The target is a bacterial divalent cation tolerance protein, with this sequence: MNIIVYTTCPNEEVARTISHKVVTERLAACVHRHQAGTSVYEWEGRVEEDSEILLMIKTKEKLYEPLEAAILEAHPYDVPEIIAVSIDNGLAAYLRWIDHLD

The starting binder is an antibody Fv: VH: QVQLVQSGAEVKKPGASVKVSCKASGYTFTLFGISWVRQAPGQGLEWMGVIKLFGRTNYAQKLQGRVTMTTDTSTSTAYMELRSLRSDDTAVYYCARQYPKAGDVWGQGTTVTVSS VL: DIQMTQSPSSLSASVGDRVTITCRASEDIRYLLSWYQQKPGKAPKLLIYAASHLHTGVPSRFSGSGSGTDFTLTISSLQPEDFATYYCQQSYSSSTFGQGTKLEIK

Predicted complex (target, then binder):
Amino acid sequence: MNIIVYTTCPNEEVARTISHKVVTERLAACVHRHQAGTSVYEWEGRVEEDSEILLMIKTKEKLYEPLEAAILEAHPYDVPEIIAVSIDNGLAAYLRWIDHLD
Amino acid sequence: QVQLVQSGAEVKKPGASVKVSCKASGYTFTLFGISWVRQAPGQGLEWMGVIKLFGRTNYAQKLQGRVTMTTDTSTSTAYMELRSLRSDDTAVYYCARQYPKAGDVWGQGTTVTVSS
Amino acid sequence: DIQMTQSPSSLSASVGDRVTITCRASEDIRYLLSWYQQKPGKAPKLLIYAASHLHTGVPSRFSGSGSGTDFTLTISSLQPEDFATYYCQQSYSSSTFGQGTKLEIK
């Protein structure tokens, strides 16, 4: 039913733009934009660190595909992190508010 | 209301260039890409390219090197310039707002005629 | 380039008929397919985006289905205003349109 979609952005401008885009297009009920954090990963045999901004996007499961498409249109990476998790339980009124997306 | 209004018809000679404008209104211009599509007389739709958010562009391979797509955010206007025109560039040229990788609002079209 | 093949190229049908138009991609495009209607002298009009999502204001008799390489546009009960040319478009890698399907009144 309801999901949280995470994506990481390279900077504030990208994060702000994606946040406003997906809410404006009614593909998400809201986006919580985190302060910059550090992503740690292995690349070509080395452990790398990058500063990135996490977006926490709340939406309906049936909107996942058009939401992914909107993020891909705006995101500067060729293969951005876009992952979804199910919301197993929550305050009923809040979950209904997310479901109001048409 | 969301609207795209294009510049008027053009008649050009081979070797010239054309620049078509597409003025947007009724929405936050910087949140959407603009694609360009043309249609030769009696033919189907041909994708020319897209200018995405942050000015990033992706052009059809066949037009690479001859086309330039730009925007002016202060006037909410997109532009498409096609250089070294040939007779087979005669077409109606459309701009379209991108809404999850689909054109949801289209301009009225601009007829470009290339003849000697 | 990803080739998009529409079938049929043209189709004659009567008001009230169920009409099916297909679009096949030369490689996997996931759900990144849209359907458009175009009438002579007019700009295309979006019907379906993301393979199956009906665009705002489009009548519910239109529906889209499919994923990967095979996609279908269905008109459940054809109306007089539905006579037009229909195009699919992939947006997975750059973009390409199908050749179009002309739907005519019988």
């Amino acid at each position: 039913m309801n999901i949280i979609v995470y994506t990481t952005c390279p900077n504030e401008e990208v994060a702000r733009t994606i946040s406003h885009k997906v809410v404006t297009e009614r593909l998400a009920a809201c986006v919580h934009r985190h302060q910059a954090g550090t992503s740690v990963y292995e690349w070509e045999g080395r452990v790398e660190e990058d500063s990135e901004i996490l977006l926490m996007i709340k939406t309906k499961e049936k909107l996942y595909e058009p939401l992914e498409a909107a993020i891909l249109e705006a995101h500067p990476y060729d293969v951005p992190e876009i992952i979804a998790v199910s919301i197993d339980n929550g305050l009923a009124a809040y979950l209904r508010w997310i479901d109001h997306l048409d | 209301q969301v609207q795209l209004v294009q510049s008027g018809a053009e008649v050009k000679k081979p070797g010239a260039s054309v620049k078509v404008s597409c003025k947007a209104s009724g929405y936050t211009f910087t949140l959407f890409g603009i694609s360009w599509v043309r249609q030769a007389p009696g033919q189907g739709l041909e994708w020319m390219g897209v200018i995405k958010l942050f000015g990033r562009t992706n052009y059809a391979q066949k037009l690479q090197g001859r086309v330039t797509m730009t925007t002016d955010t202060s006037t909410s206007t997109a532009y498409m310039e096609l250089r070294s025109l040939r007779s087979d560039d005669t077409a109606v040229y459309y701009c379209a707002r991108q809404y999850p990788k689909a054109g949801d609002v289209w301009g009225q079209g601009t007829t470009v005629t290339v003849s000697s | 380039d990803i080739q998009m093949t529409q079938s049929p190229s043209s189709l004659s049908a009567s008001v009230g008929d169920r009409v099916t138009i297909t679009c096949r991609a030369s490689e996997d495009i996931r759900y990144l397919l849209s359907w458009y209607q175009q009438k002579p002298g007019k700009a295309p009009k979006l019907l379906i985006y993301a393979a199956s999502h009906l665009h705002t204001g489009v009548p519910s008799r239109f529906s889209g289905s499919g994923s990967g390489t095979d996609f279908t546009l269905t008109i459940s009960s054809l109306q007089p205003e539905d006579f037009a040319t229909y195009y699919c478009q992939q947006s997975y890698s750059s973009s390409t349109f199908g050749q179009g399907t002309k739907l005519e009144i019988k």

The site lies on two helical stretches of the target, one from Glu13 to Glu25 and the other from Lys62 to Ala74, together with loop residues Leu27 and Pro76. It mixes many glutamates with small nonpolar side chains. Residues are numbered sequentially along each chain, not by an antibody scheme. Nothing here is measured: the structures and the effects on binding are all computed predictions.

Q: Heavy-chain Gly33, in CDR-H1, only grazes target Glu73. How does predicted affinity change with the swap G33S?

A: Predicted affinity rises. The serine packs against target Glu73 and hydrogen-bonds to it, so the gain probably comes from giving that carboxylate a compact donor. This mutant becomes the parent sequence, the design on which the next swap is made and against which it is judged.

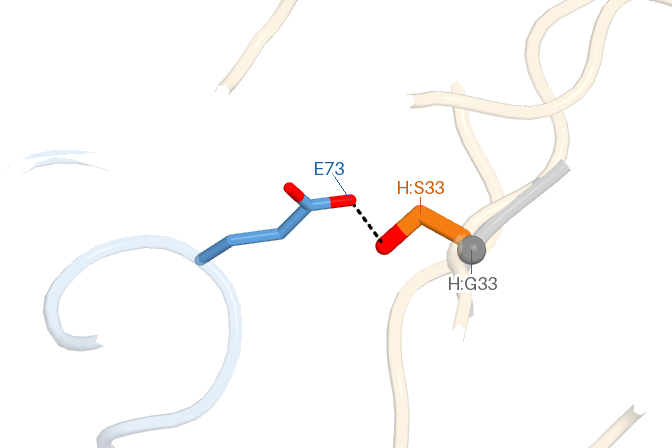
Heavy-chain G33S beside target Glu73, with the old residue in gray, the new side chain in orange and the target residue in blue. Here and below, any dashes link polar atoms that lie close in one sampled model; the text follows the consensus of the predictions, so the two can differ.

Q: Light-chain Tyr31, in CDR-L1, lies against target Glu65 and Glu68, hydrogen-bonding to the backbone of the first and the side chain of the second. What's the likely effect of Y31L?

A: Likely a large loss in binding. The mutant cannot be placed reliably on the target. Leucine has neither a flat ring nor a hydroxyl, and presumably makes a poor partner for this acidic patch. Tyrosine stays.

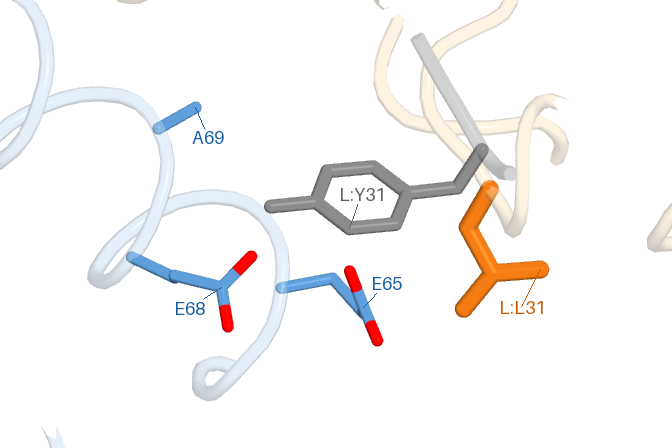
Light-chain Y31L with target Glu65, Glu68 and Ala69.

Q: Heavy-chain Leu31, in CDR-H1, nestles among target Thr17, His20, Lys21 and Thr24, and its backbone hydrogen-bonds to that lysine. Does L31G weaken predicted binding?

A: Yes, severely, and no trustworthy complex emerges. Glycine removes the whole side chain that covers this helix face and may also loosen the loop. The parent sequence is unchanged.

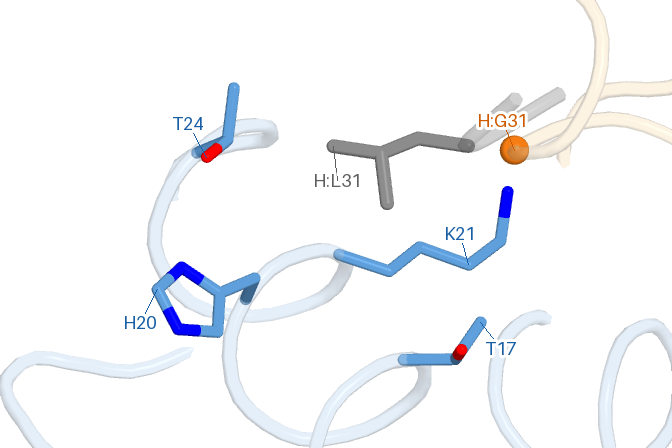
Heavy-chain L31G with target Thr17, His20, Lys21 and Thr24.

Q: Light-chain Tyr31 offers both packing and hydrogen bonds to target Glu65 and Glu68. How is the computed thermodynamic favourability of binding affected by Y31N?

A: It is predicted to go down sharply, with no dependable binding arrangement. Asparagine can donate hydrogen bonds, but it is much shorter than tyrosine, which suggests that polarity without reach or a ring is not enough. The swap is dropped.

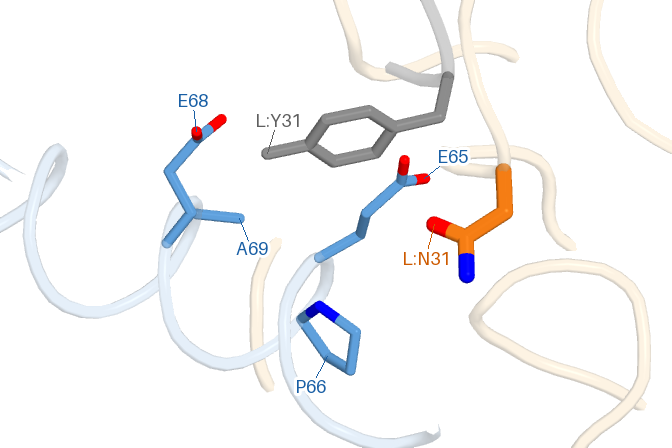
Light-chain Y31N with target Glu65, Pro66, Glu68 and Ala69.

Q: Heavy-chain Pro100, in CDR-H3, rests on target Pro66, Ala69 and Ala70. What change in predicted affinity results from P100Y?

A: Predicted affinity falls steeply, and the antibody's position becomes uncertain. These small target side chains let the loop approach closely, probably leaving too little room for a tyrosine ring. The swap is not kept.

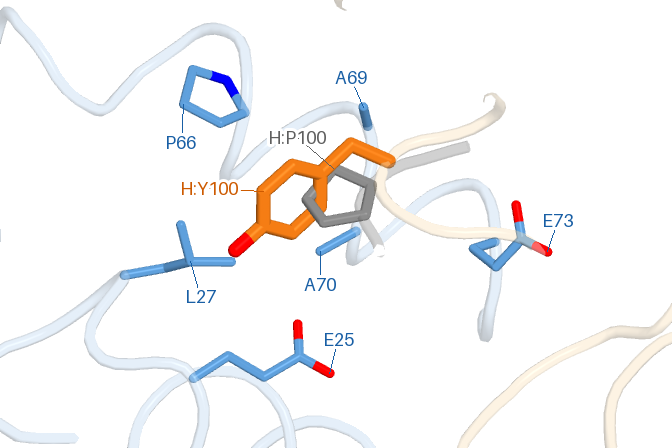
Heavy-chain P100Y with target Glu25, Leu27, Pro66, Ala69, Ala70 and Glu73.

Q: The ring of light-chain Tyr31 leans on target Glu65 and Glu68. What's the likely effect of Y31H, which supplies a different polar ring?

A: Likely a major loss in binding, again without a credible complex. Histidine is smaller and holds its donor atoms closer to the backbone, so it may be unable to reproduce tyrosine's hydrogen bonds. The parent sequence stands.

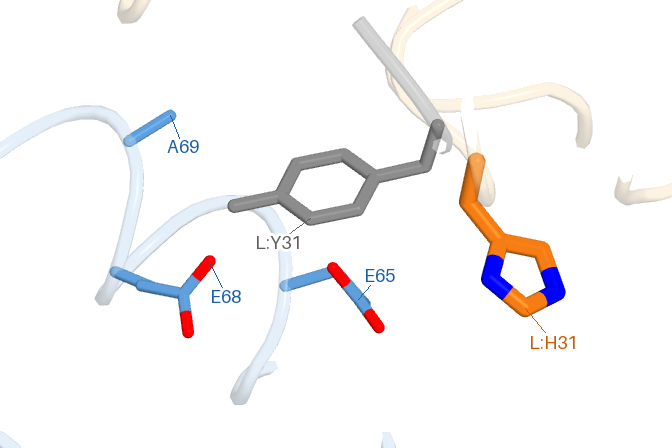
Light-chain Y31H with target Glu65, Glu68 and Ala69.

Q: Light-chain Ala50, in CDR-L2, makes only glancing contact with target Glu65. Is A50D expected to weaken binding?

A: Yes, the predicted loss is large, and the mutant has no reliable fit to inspect. A plausible cause is repulsion between the new carboxylate and target Glu65. Alanine is retained.

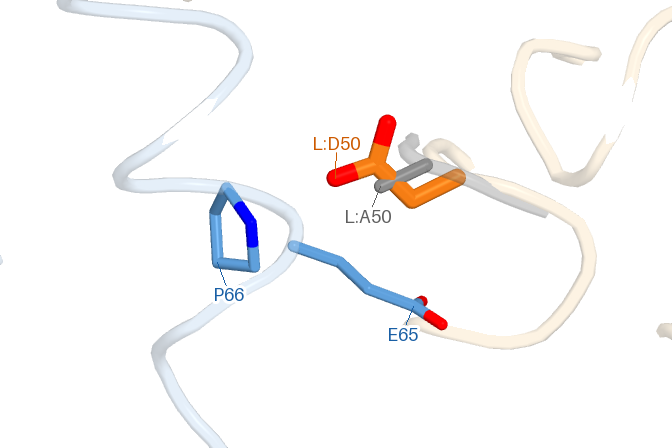
Light-chain A50D with target Glu65 and Pro66.

Q: Heavy-chain Gln98, in CDR-H3, just brushes target Glu73. How does Q98L affect the modelled thermodynamic favourability of binding?

A: Modelled favourability goes up. The leucine itself only skims target Glu25 and Glu73, so its direct contacts do not explain the gain. Nearby, heavy-chain Lys101 gains a salt bridge to target Glu73, while heavy-chain Ser33 stops packing against that residue. The effect may be indirect, through the way the loop settles. Q98L joins G33S in the parent sequence.

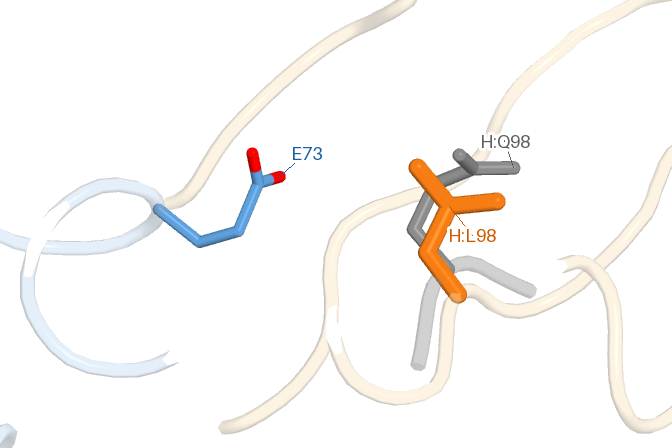
Heavy-chain Q98L with target Glu73.

Q: Heavy-chain Leu31 covers target Thr17, His20, Lys21 and Thr24. What happens to predicted affinity with L31V?

A: Predicted affinity drops a long way, and no convincing complex forms. Valine is still hydrophobic, but it is shorter and branches next to the backbone. Taken with the glycine mutant, this suggests that the position depends on leucine's reach and shape. Leucine stays.

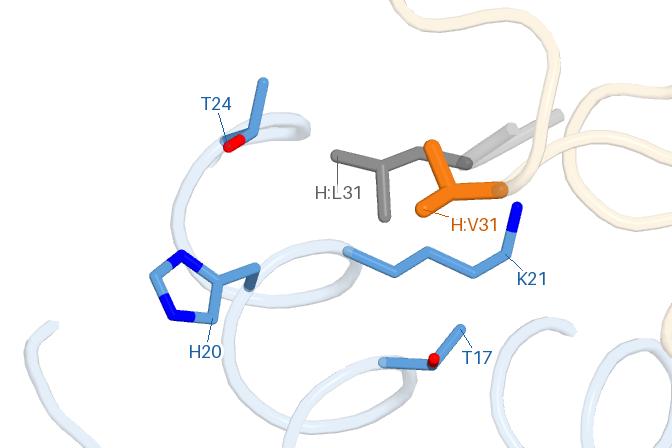
Heavy-chain L31V with target Thr17, His20, Lys21 and Thr24.

Q: Heavy-chain Lys52, in CDR-H2, has only marginal contact with target Glu73. What's the likely effect of K52F?

A: Likely a heavy loss in binding, with the antibody's placement left in doubt. So light a contact does not account for this. The lysine's positive charge may help near an acidic surface, or the rigid ring may crowd its neighbours. The swap is set aside.

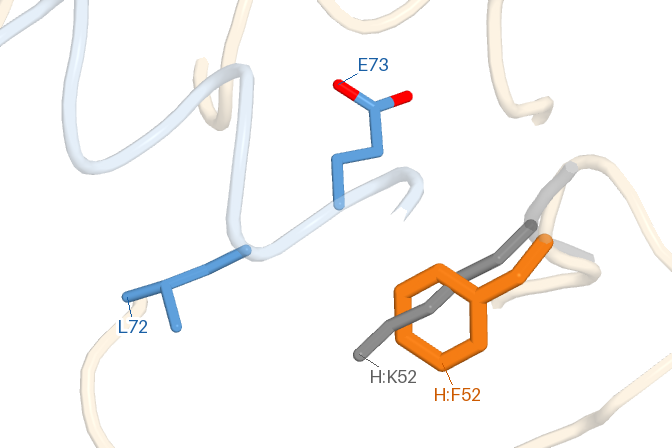
Heavy-chain K52F with target Leu72 and Glu73.

Q: Heavy-chain Leu53, also in CDR-H2, sits against target Ala74. Does L53Y weaken modelled binding?

A: Yes, greatly, and the prediction settles on no reliable arrangement. Leucine makes a simple nonpolar contact with the alanine, and a longer, stiffer side chain with a polar tip may not fit the same space. The parent sequence keeps leucine.

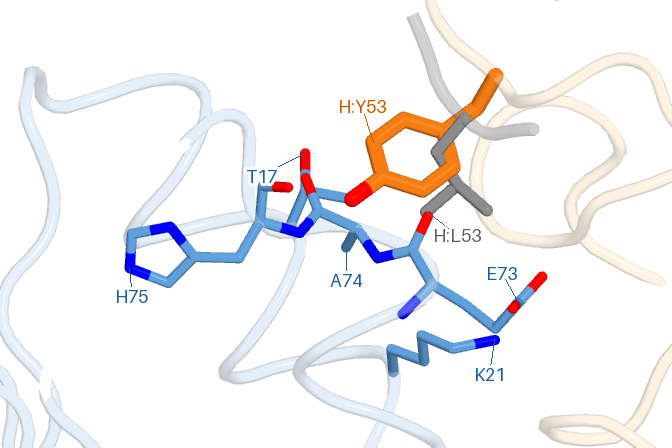
Heavy-chain L53Y laid onto the parent's pose, with target Thr17, Lys21, Glu73, Ala74 and His75.

Q: Heavy-chain Pro100 meets the patch formed by target Pro66, Ala69 and Ala70. How is the predicted favourability of binding affected by P100A?

A: Predicted favourability goes up. The alanine packs only against target Pro66, but other residues draw in: heavy-chain Ser33 against target Glu73, heavy-chain Lys101 against target Leu72, and light-chain framework residue Tyr49 against target Pro66. The salt bridge from heavy-chain Lys101 to target Glu73 is lost. A smaller, less constrained residue may let the surrounding interface seat better, which also fits the result with bulky tyrosine. P100A enters the parent sequence.

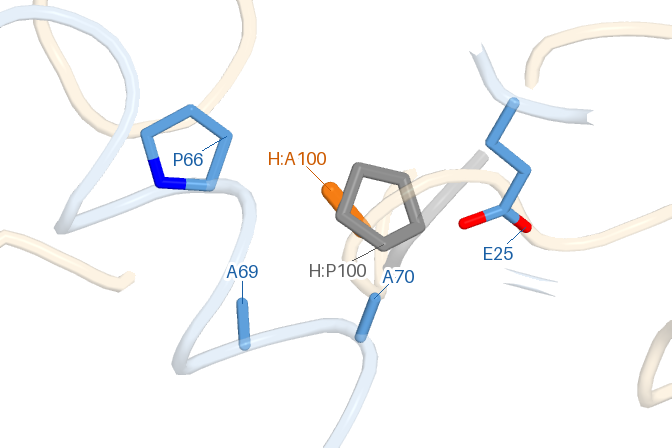
Heavy-chain P100A with target Glu25, Pro66, Ala69 and Ala70.

Q: Heavy-chain Ser33 both touches and hydrogen-bonds to target Glu73. How does predicted affinity respond to S33K?

A: Predicted affinity falls sharply, and the mutant cannot be positioned with confidence. Lysine complements the glutamate's charge, but it is probably too long for a space that suits serine. Serine remains.

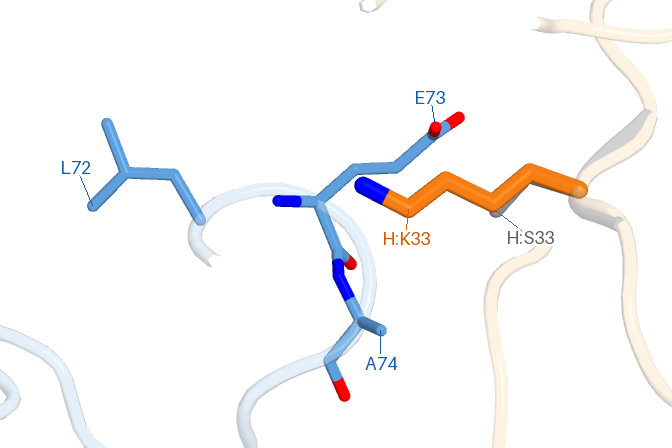
Heavy-chain S33K laid onto the parent's pose, with target Leu72, Glu73 and Ala74.

Q: In the current parent sequence, light-chain Tyr31 packs against target Glu65 and Glu68, and hydrogen-bonds to target Glu68 and the backbones of target Glu65 and Ala69. What's the likely effect of Y31W?

A: Likely a loss in binding. Tryptophan lies against target Glu65, Glu68 and Ala69 but makes none of tyrosine's hydrogen bonds, and heavy-chain Ser33 loses its hold on target Glu73. Gains elsewhere do not compensate: heavy-chain Arg56 forms a salt bridge with target Asp78, the backbone of heavy-chain Lys101 hydrogen-bonds to target Glu73, and light-chain His53 meets target Glu65. A large ring seems to preserve the packing without replacing the hydroxyl. Tyrosine is kept.

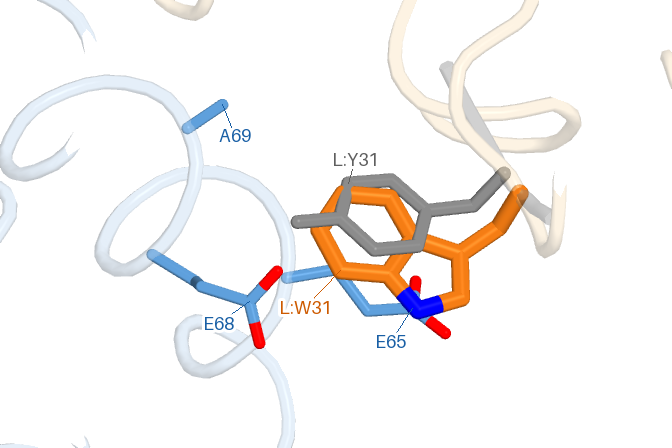
Light-chain Y31W with target Glu65, Glu68 and Ala69.

Q: Heavy-chain Ser33 is an uncharged hydrogen-bonding partner for target Glu73. Does S33R weaken predicted binding?

A: Yes, by a wide margin. The arginine packs against target Glu73 and forms a salt bridge with it, and the backbone of heavy-chain Lys101 gains a hydrogen bond to the same residue, so the contacts do not explain the loss. As with lysine, fitting a long side chain here may cost more than the charge pairing returns. The swap is discarded.

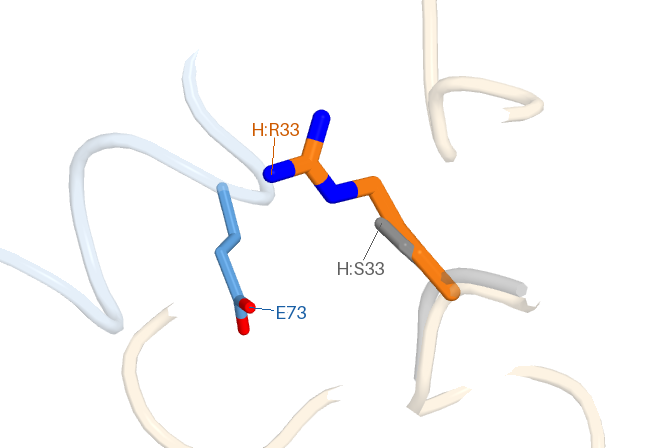
Heavy-chain S33R with target Glu73.

The best design carries heavy-chain G33S, Q98L and P100A. Its interface is modelled with confidence, and it is predicted to bind far better than the starting antibody.

Its sequence is: VH: QVQLVQSGAEVKKPGASVKVSCKASGYTFTLFSISWVRQAPGQGLEWMGVIKLFGRTNYAQKLQGRVTMTTDTSTSTAYMELRSLRSDDTAVYYCARLYAKAGDVWGQGTTVTVSS VL: DIQMTQSPSSLSASVGDRVTITCRASEDIRYLLSWYQQKPGKAPKLLIYAASHLHTGVPSRFSGSGSGTDFTLTISSLQPEDFATYYCQQSYSSSTFGQGTKLEIK

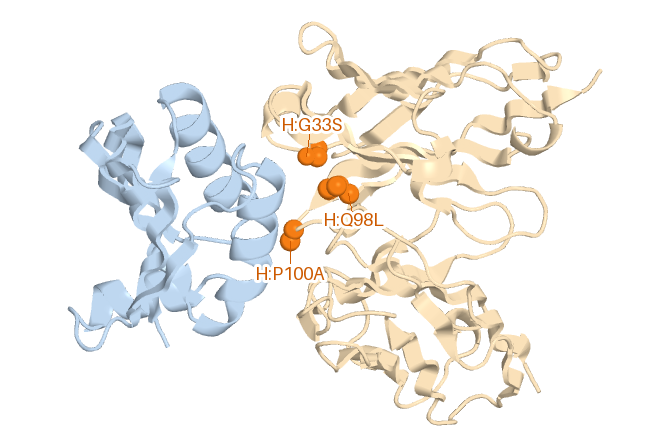
The whole final complex, with the target in pale blue, the binder in pale orange and the side chains that differ from the start as orange spheres.

Against this target, the predictions favour well-placed, uncharged hydrogen-bond donors at two spots: tyrosine at light-chain 31, facing target Glu65, Glu68 and Ala69, and serine at heavy-chain 33, facing target Glu73. They also favour nonpolar side chains of matching size, with leucine at heavy-chain 31 on the target helix from Thr17 to Thr24, leucine at heavy-chain 53 on target Ala74, and alanine at heavy-chain 100 on target Pro66. Leucine at heavy-chain 98 and lysine at heavy-chain 52 are preferred despite modest direct contact. Heavy-chain Phe32, Phe54, Arg56, Tyr99 and Lys101 and light-chain Arg30, Tyr49 and His53 complete the modelled interface, though no swap tests them.

The predictions disfavour shortening heavy-chain Leu31, replacing light-chain Tyr31 even with histidine or tryptophan, putting bulky rings at heavy-chain 52, 53 or 100, and adding negative charge beside target Glu65. They also disfavour long, positively charged side chains at heavy-chain 33, where fit appears to matter more than matching the target's charge.